# Side-chain replacements in a minibinder against an actinomycete polyketide cyclase

Target, a protein of the polyketide cyclase / dehydrase and lipid transport family: MRVYEIDRSVAIRRPPDAVFALLADVQDVEPIPRRAPVEMVKEPLGATRIGTRWHERVRLLPGWWLRIESVVTELREPNLLGMDFRSRPWSGHLTYEISTDGDRGSVLHHHEILRVHRPLSALTRPIGRALERHIRERLADLRLVLEEGAPT

Starting binder, 64 residues: EIVFDADGPEFQRLVRRFLRQAPDPRAAFALLAKYLKENFHVPNSPNRLFFNFARVYREYRRGR

Structure prediction before any mutation:
């Protein structure tokens, strides 16, 4: 088993409530490239709360689906969202912490612990790089969409 | 069947259409999500849709 720990922050020119609202419904917790086809079911539907689950199936190859389960374990709106995630090749925990940054902004902090199981753990360097890039790109995408059209 | 891939030409056309109609990219995403839900029995999985939308939006901003 190989463990990765990643911390990344981004400043976003939107208040914490706006950041939290988007994050609560667009979770992406897998280290797999985002181009893979995905089916995701939220259970129960409606507002995210402690115990809310996402059941994901990711198609890695034709006829080969990876199943991932996630559950919300920490929630303090609008400042904290945390979840556990699990699949056969990996498991872990992530948190989003959102603090105020000036009058109209936020700092979004993504902390993640990823545990990679054998035999996949043998690819240690590519997995770590893929996870770091994945998190960086996702935070950049969130910032881009949240900040466009923002009154300042 | 529409592939929710930022490189898909049909997906790009839909995203660009809603970006022209909406006042900002958040509103464009909401219109896109509504359209797909109403017309293409799409699973309620906004995660991949959002990030593929964001990629097309980034290119749209550059005028490409």
């Amino acid at each position: 088993m190989r463990v990765y720990e990643i911390d990344r922050s981004v400043a976003i020119r939107r208040p914490p409530d706006a950041v939290f609202a988007l994050l609560a419904d667009v979770q992406d917790v897998e280290p797999i490239p985002r181009r893979a086809p995905v089916e995701m079911v939220k259970e129960p539907l409606g507002a995210t709360r402690i115990g809310t689950r996402w059941h994901e199936r990711v198609r890695l190859l034709p006829g080969w689906w990876l199943r991932i389960e996630s559950v919300v374990t920490e929630l303090r709106e609008p400042n904290l969202l945390g979840m556990d995630f699990r699949s056969r090749p990996w498991s872990g925990h992530l948190t989003y912490e959102i603090s105020t940054d000036g009058d109209r902004g936020s700092v979004l902090h993504h902390h993640e612990i990823l545990r990679v199981h054998r035999p996949l753990s043998a690819l240690t360097r590519p997995i770590g790089r893929a996870l770091e890039r994945h998190i960086r790109e996702r935070l950049a995408d969130l910032r881009l969409v949240l900040e466009e059209g923002a009154p300042t | 069947e529409i592939v929710f891939d930022a490189d898909g030409p049909e997906f790009q056309r839909l995203v660009r259409r809603f970006l022209r109609q909406a006042p900002d990219p958040r509103a464009a995403f909401a219109l896109l999500a509504k359209y797909l839900k109403e017309n293409f029995h799409v699973p309620n999985s906004p995660n991949r849709l959002f990030f593929n939308f964001a990629r097309v939006y980034r290119e749209y901003r550059r005028g490409r």

The site on the target combined a hydrophobic patch (L22, V26, L142, L144, V145), the acidic helix residues D141 and E148, and a loop carrying R34 and R35 that led into a strand at V38–M40. The binder approached mainly with its third helix, helped by its second helix and loops. All structures here were computed, so every effect on binding is a prediction rather than a measurement.

## D7I, R58N and R61N

Binder D7, R58 and R61 formed salt bridges with target R35, D141 and E148, respectively. Predicted affinity fell, and the mutant could not be placed reliably. Removing those charge pairs together probably cost too much, though their individual shares were unresolved.

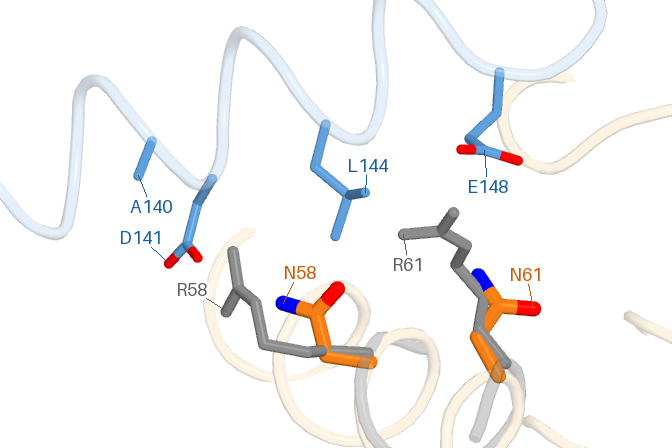
R58N and R61N overlaid on the earlier pose near D141 and E148, with old side chains gray, new ones orange and target residues blue. These views use one predicted model apiece and draw its polar contacts as dashes; only those that persist from model to model count as bonds in the text.

## R26K and F50Y

Binder R26 touched target V145 and hydrogen-bonded to the L146 backbone, close to the like-charged R14. Binder F50 rested against L22, V26, L142 and V145. The pair lowered predicted affinity and left the binding mode uncertain. Tyrosine's hydroxyl may have suited that greasy patch poorly.

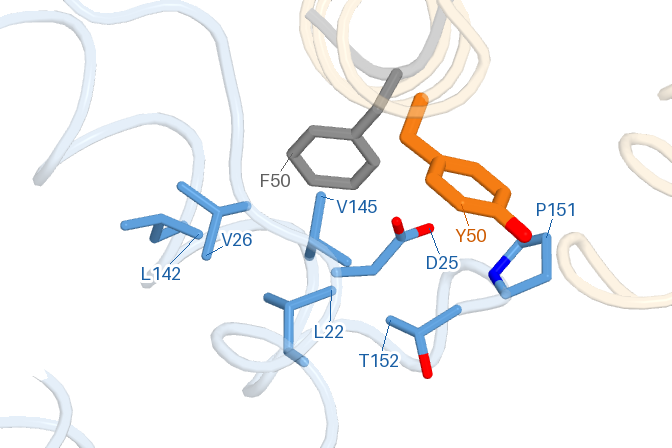
F50Y among target L22, V26, L142 and V145.

## P25M, F50Q and R55E

Binder P25 touched target E148, F50 occupied the hydrophobic patch, and R55 lay near the like-charged R35. Predicted affinity dropped, with no dependable pose. Any benefit from reversing the charge may have been outweighed by putting a polar amide in the patch.

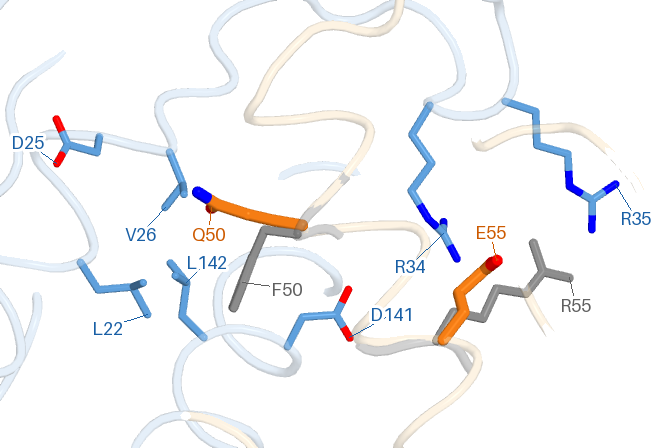
F50Q and R55E overlaid on the earlier pose near target L22, V26 and R35.

## D24N, P43Q and N47G

Binder D24 grazed target E148 and G149, and P43 grazed M40. N47 lay against V26–D28, hydrogen-bonding to the Q27 backbone. Predicted affinity rose sharply, making this mutant the current lead.

N24 settled against target G149, while Q43 and G47 made backbone-to-backbone hydrogen bonds with M40 and Q27. Binder R26 also gained a salt bridge to D25, and F29 reached L22. Replacing proline frees a backbone NH, glycine allows a close approach, and asparagine removes a negative charge near E148. Any of these could have contributed.

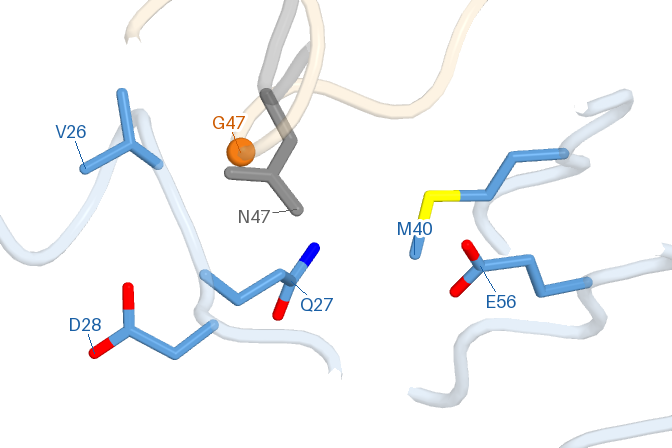
N47G beside target V26, Q27 and D28.

## R48K, F50L and R61Q

In the current lead, R48 hydrogen-bonded to the target backbone at P33, R34 and A36. F50 filled the patch and touched D141, and R61 paired with E148. Predicted affinity fell steeply, and no trustworthy pose emerged. Lysine lacks arginine's broad hydrogen-bonding group, leucine is smaller than phenylalanine, and glutamine is uncharged, so each was a plausible culprit.

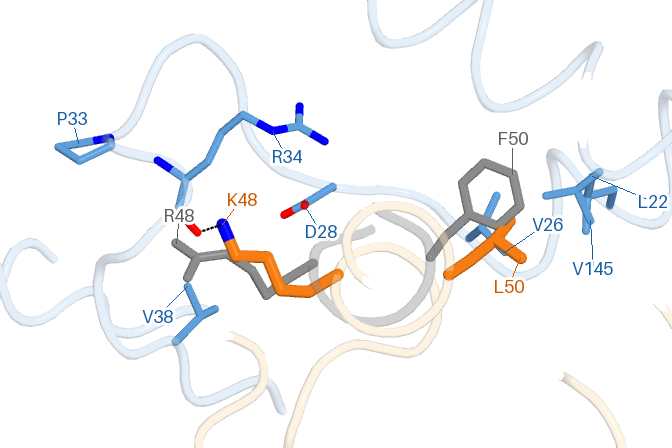
R48K and F50L near target P33, R34, L22 and V145.

## Y57H

Binder Y57 lay against target L144 and E148 and hydrogen-bonded to the latter. This replacement alone caused a large fall in predicted affinity, leaving the pose unresolved. Histidine was probably too short and polar to cover L144 while reaching E148.

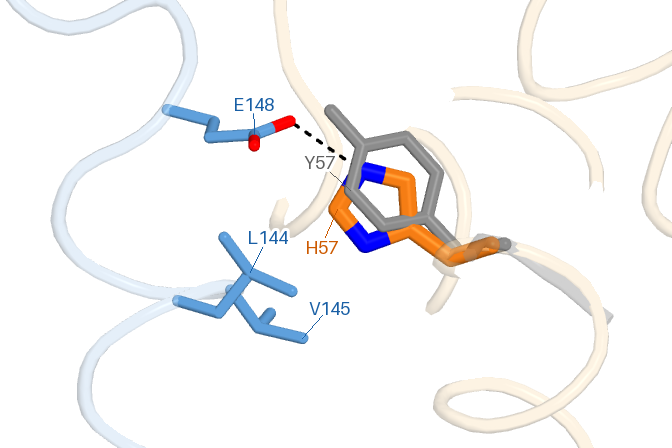
Y57H beside target L144, V145 and E148.

## R26L and N44A

Binder R26 now touched target L22 and paired with D25, while N44 only brushed V38 and M40. Predicted affinity rose, and the mutant became the current lead.

L26 contacted target L22 and V145, and A44 made a backbone hydrogen bond with V38. Binder Q43 moved its backbone bond from M40 to V38, also touching P37 and bonding to E39. Hydrophobic contact and a better-seated loop plausibly repaid the lost salt bridge, though neither replacement was tested alone.

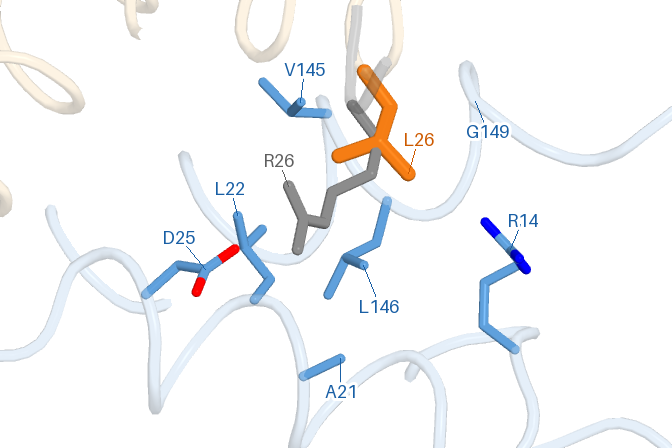
R26L near target L22, D25 and V145.

## F29Y

Binder F29 touched target L22 and V26. Adding a hydroxyl lowered predicted affinity. Y29 kept L22 but lost V26, and binder Q43 lost its contacts with P37–E39. This edge of the patch apparently preferred a nonpolar ring.

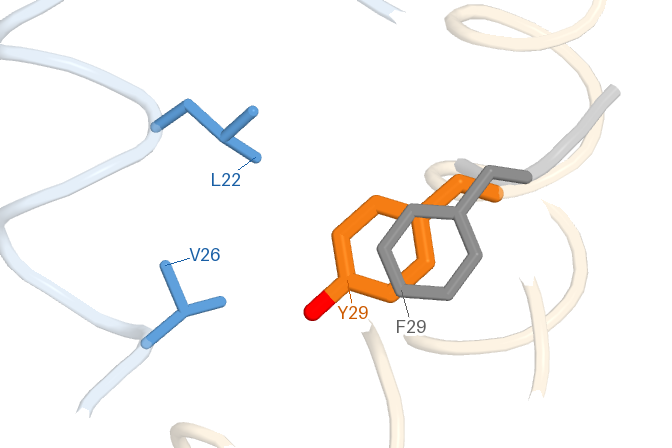
F29Y beside target L22 and V26.

## S45A

Binder S45 sat against target M40. With alanine there, predicted affinity declined. The pose shifted, leaving A45 only loosely near D25 and V26, and binder Q43 again lost P37–E39. Serine may have helped shape the turn into the third helix, although the contacts did not establish that.

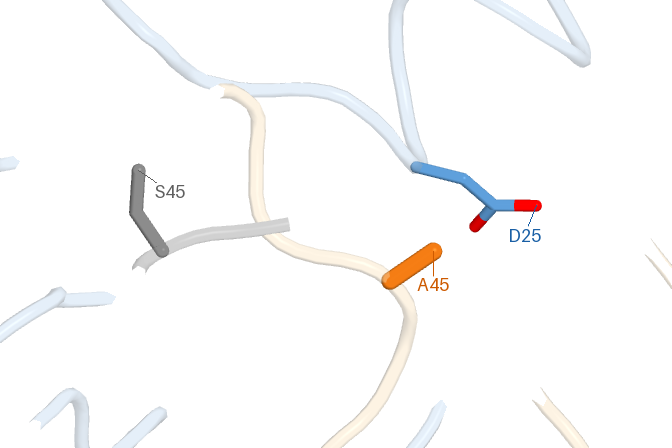
S45A near target D25, with the old binder overlaid on the new pose.

## L26M and Y57M

Binder L26 touched target L22 and V145, while Y57 covered L144 and bonded to E148. Predicted affinity fell a long way. M26 kept leucine's partners, and M57 touched L144, V145 and E148 but lacked the hydrogen bond. Binder F50 also lost D141. Together with Y57H, this suggested that losing tyrosine was the larger problem.

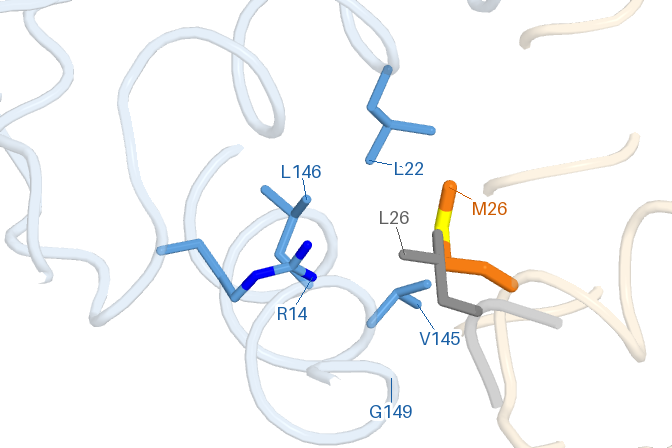
L26M near target L22 and V145.

## D7W, N24T and Q43I

Binder D7 paired with target R35, N24 touched G149, and Q43 engaged P37–E39. The combination reduced predicted affinity. W7 leaned on R35 without a salt bridge, and T24 retained G149. I43 made only glancing contact with V38 and M40, and binder A44 lost its backbone bond. Weaker polar anchoring was a likely cause.

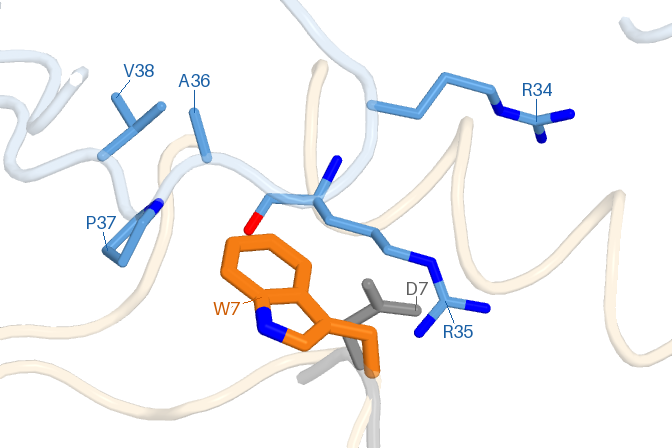
D7W beside target R35 and the neighbouring R34–V38 stretch.

## D7G, A44M and R58Y

Binder D7 and R58 formed salt bridges with target R35 and D141, and A44 bonded to the V38 backbone. Predicted affinity dropped heavily, with no reliable placement. Both charge pairs were removed, and methionine may also have crowded the loop.

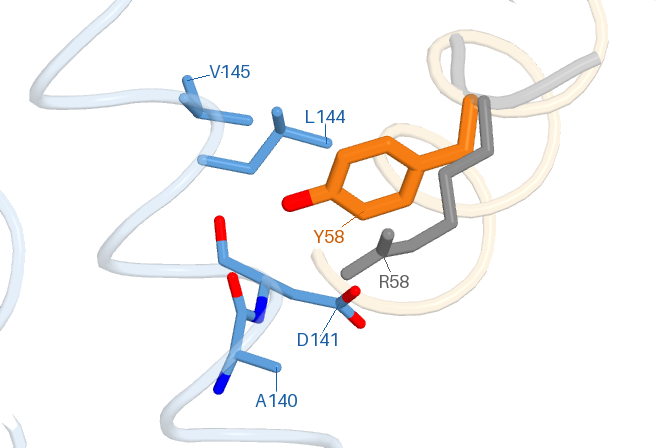
R58Y overlaid on the earlier pose near target D141 and L144.

## L26F, R48K and F53I

Binder L26 touched target L22 and V145, and F53 also touched V145. R48 paired with E30 and made hydrogen bonds with D28 and R34. A steep fall in predicted affinity followed, and the pose was uncertain. Reshaped packing around V145 or the loss of arginine could explain it.

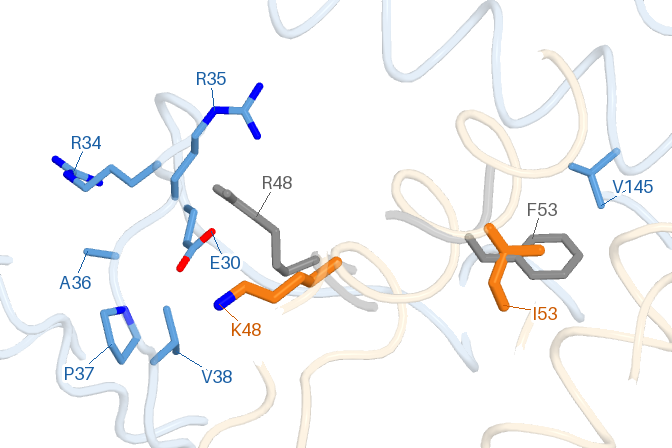
R48K and F53I overlaid on the earlier pose near target E30, R34 and V145.

## F51M

Binder F51 lay against target H134, E137, R138 and D141. Predicted affinity rose with methionine, giving a new current lead. M51 kept these partners except D141, so added contacts did not explain the gain. A flexible chain may have fitted this polar helix face more comfortably than a rigid ring.

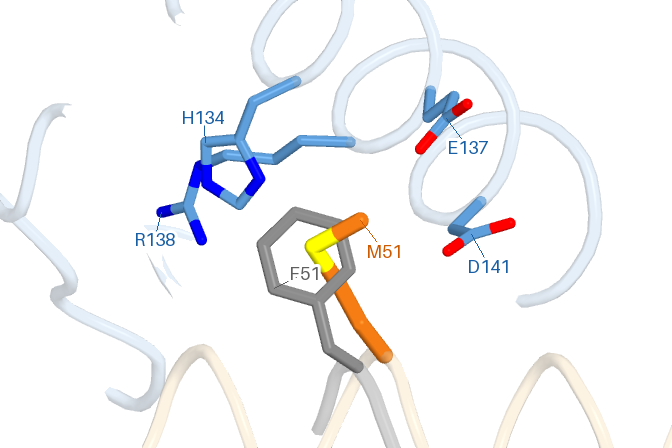
F51M near target H134, E137, R138 and D141.

## F50Y and M51Y

Binder F50 occupied the hydrophobic patch, and M51 touched target H134, E137 and R138. The paired tyrosines sharply lowered predicted affinity, and the mutant had no well-defined pose. A buried hydroxyl at 50, renewed bulk at 51, or both may have been responsible.

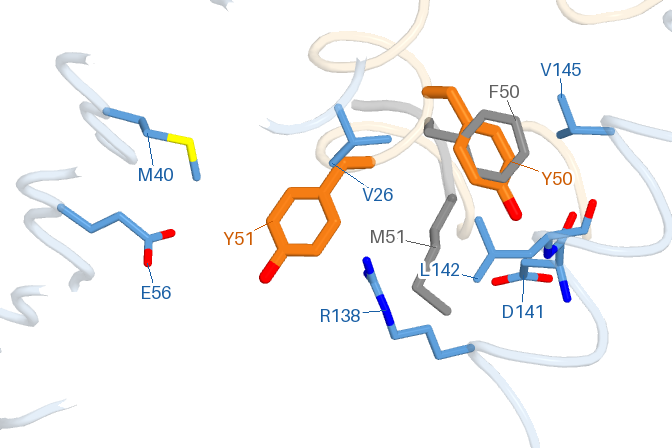
F50Y and M51Y near target V26, R138, L142 and V145.

## F50L

Binder F50 touched target L22, V26, D141, L142 and V145. Leucine alone brought a large fall in predicted affinity. L50 lost L22 and D141, and a new contact between binder F53 and V145 did not compensate. Hydrophobicity was apparently insufficient without the ring's size and shape.

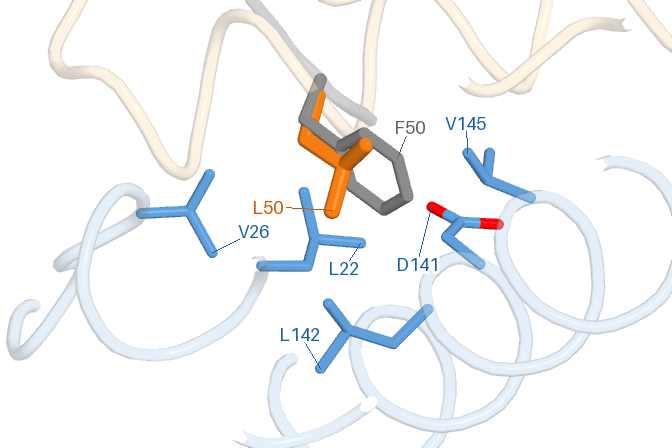
F50L among target L22, V26, D141, L142 and V145.

## What the predictions favored

The best design carried D24N, R26L, P43Q, N44A, N47G and F51M. Its interface was confidently modelled, and its predicted affinity was far above the starting binder's.

Final binder: EIVFDADGPEFQRLVRRFLRQAPNPLAAFALLAKYLKENFHVQASPGRLFMNFARVYREYRRGR

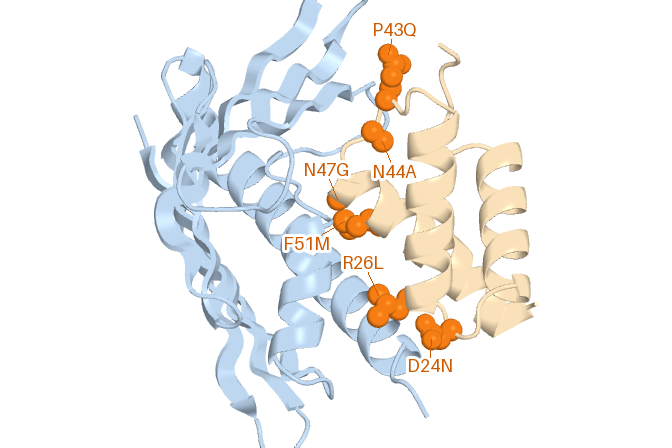
The final complex, with the target pale blue, the binder pale orange and side chains changed from the start as orange spheres.

The predictions favored phenylalanine at binder position 50 in the target's hydrophobic patch, flanked by F29 and L26. They also favored Y57 covering target L144 and bonding to E148, and flexible M51 against H134, E137 and R138. Single replacements supported the choices at 29, 50, 51 and 57, as well as serine at 45.

Evidence for the rest came from combined replacements. The favored binder loop and helix start used Q43, A44 and G47 for backbone bonds to target V38 and Q27, with neutral N24 separately beside G149. Around the rim, binder D7, R58 and R61 complemented target R35, D141 and E148, while R48 held the R34 loop.

The changes to avoid, by these predictions, were shrinking F50, adding polar groups to the hydrophobic patch, replacing Y57 with histidine or methionine, and stripping several charged anchors at once.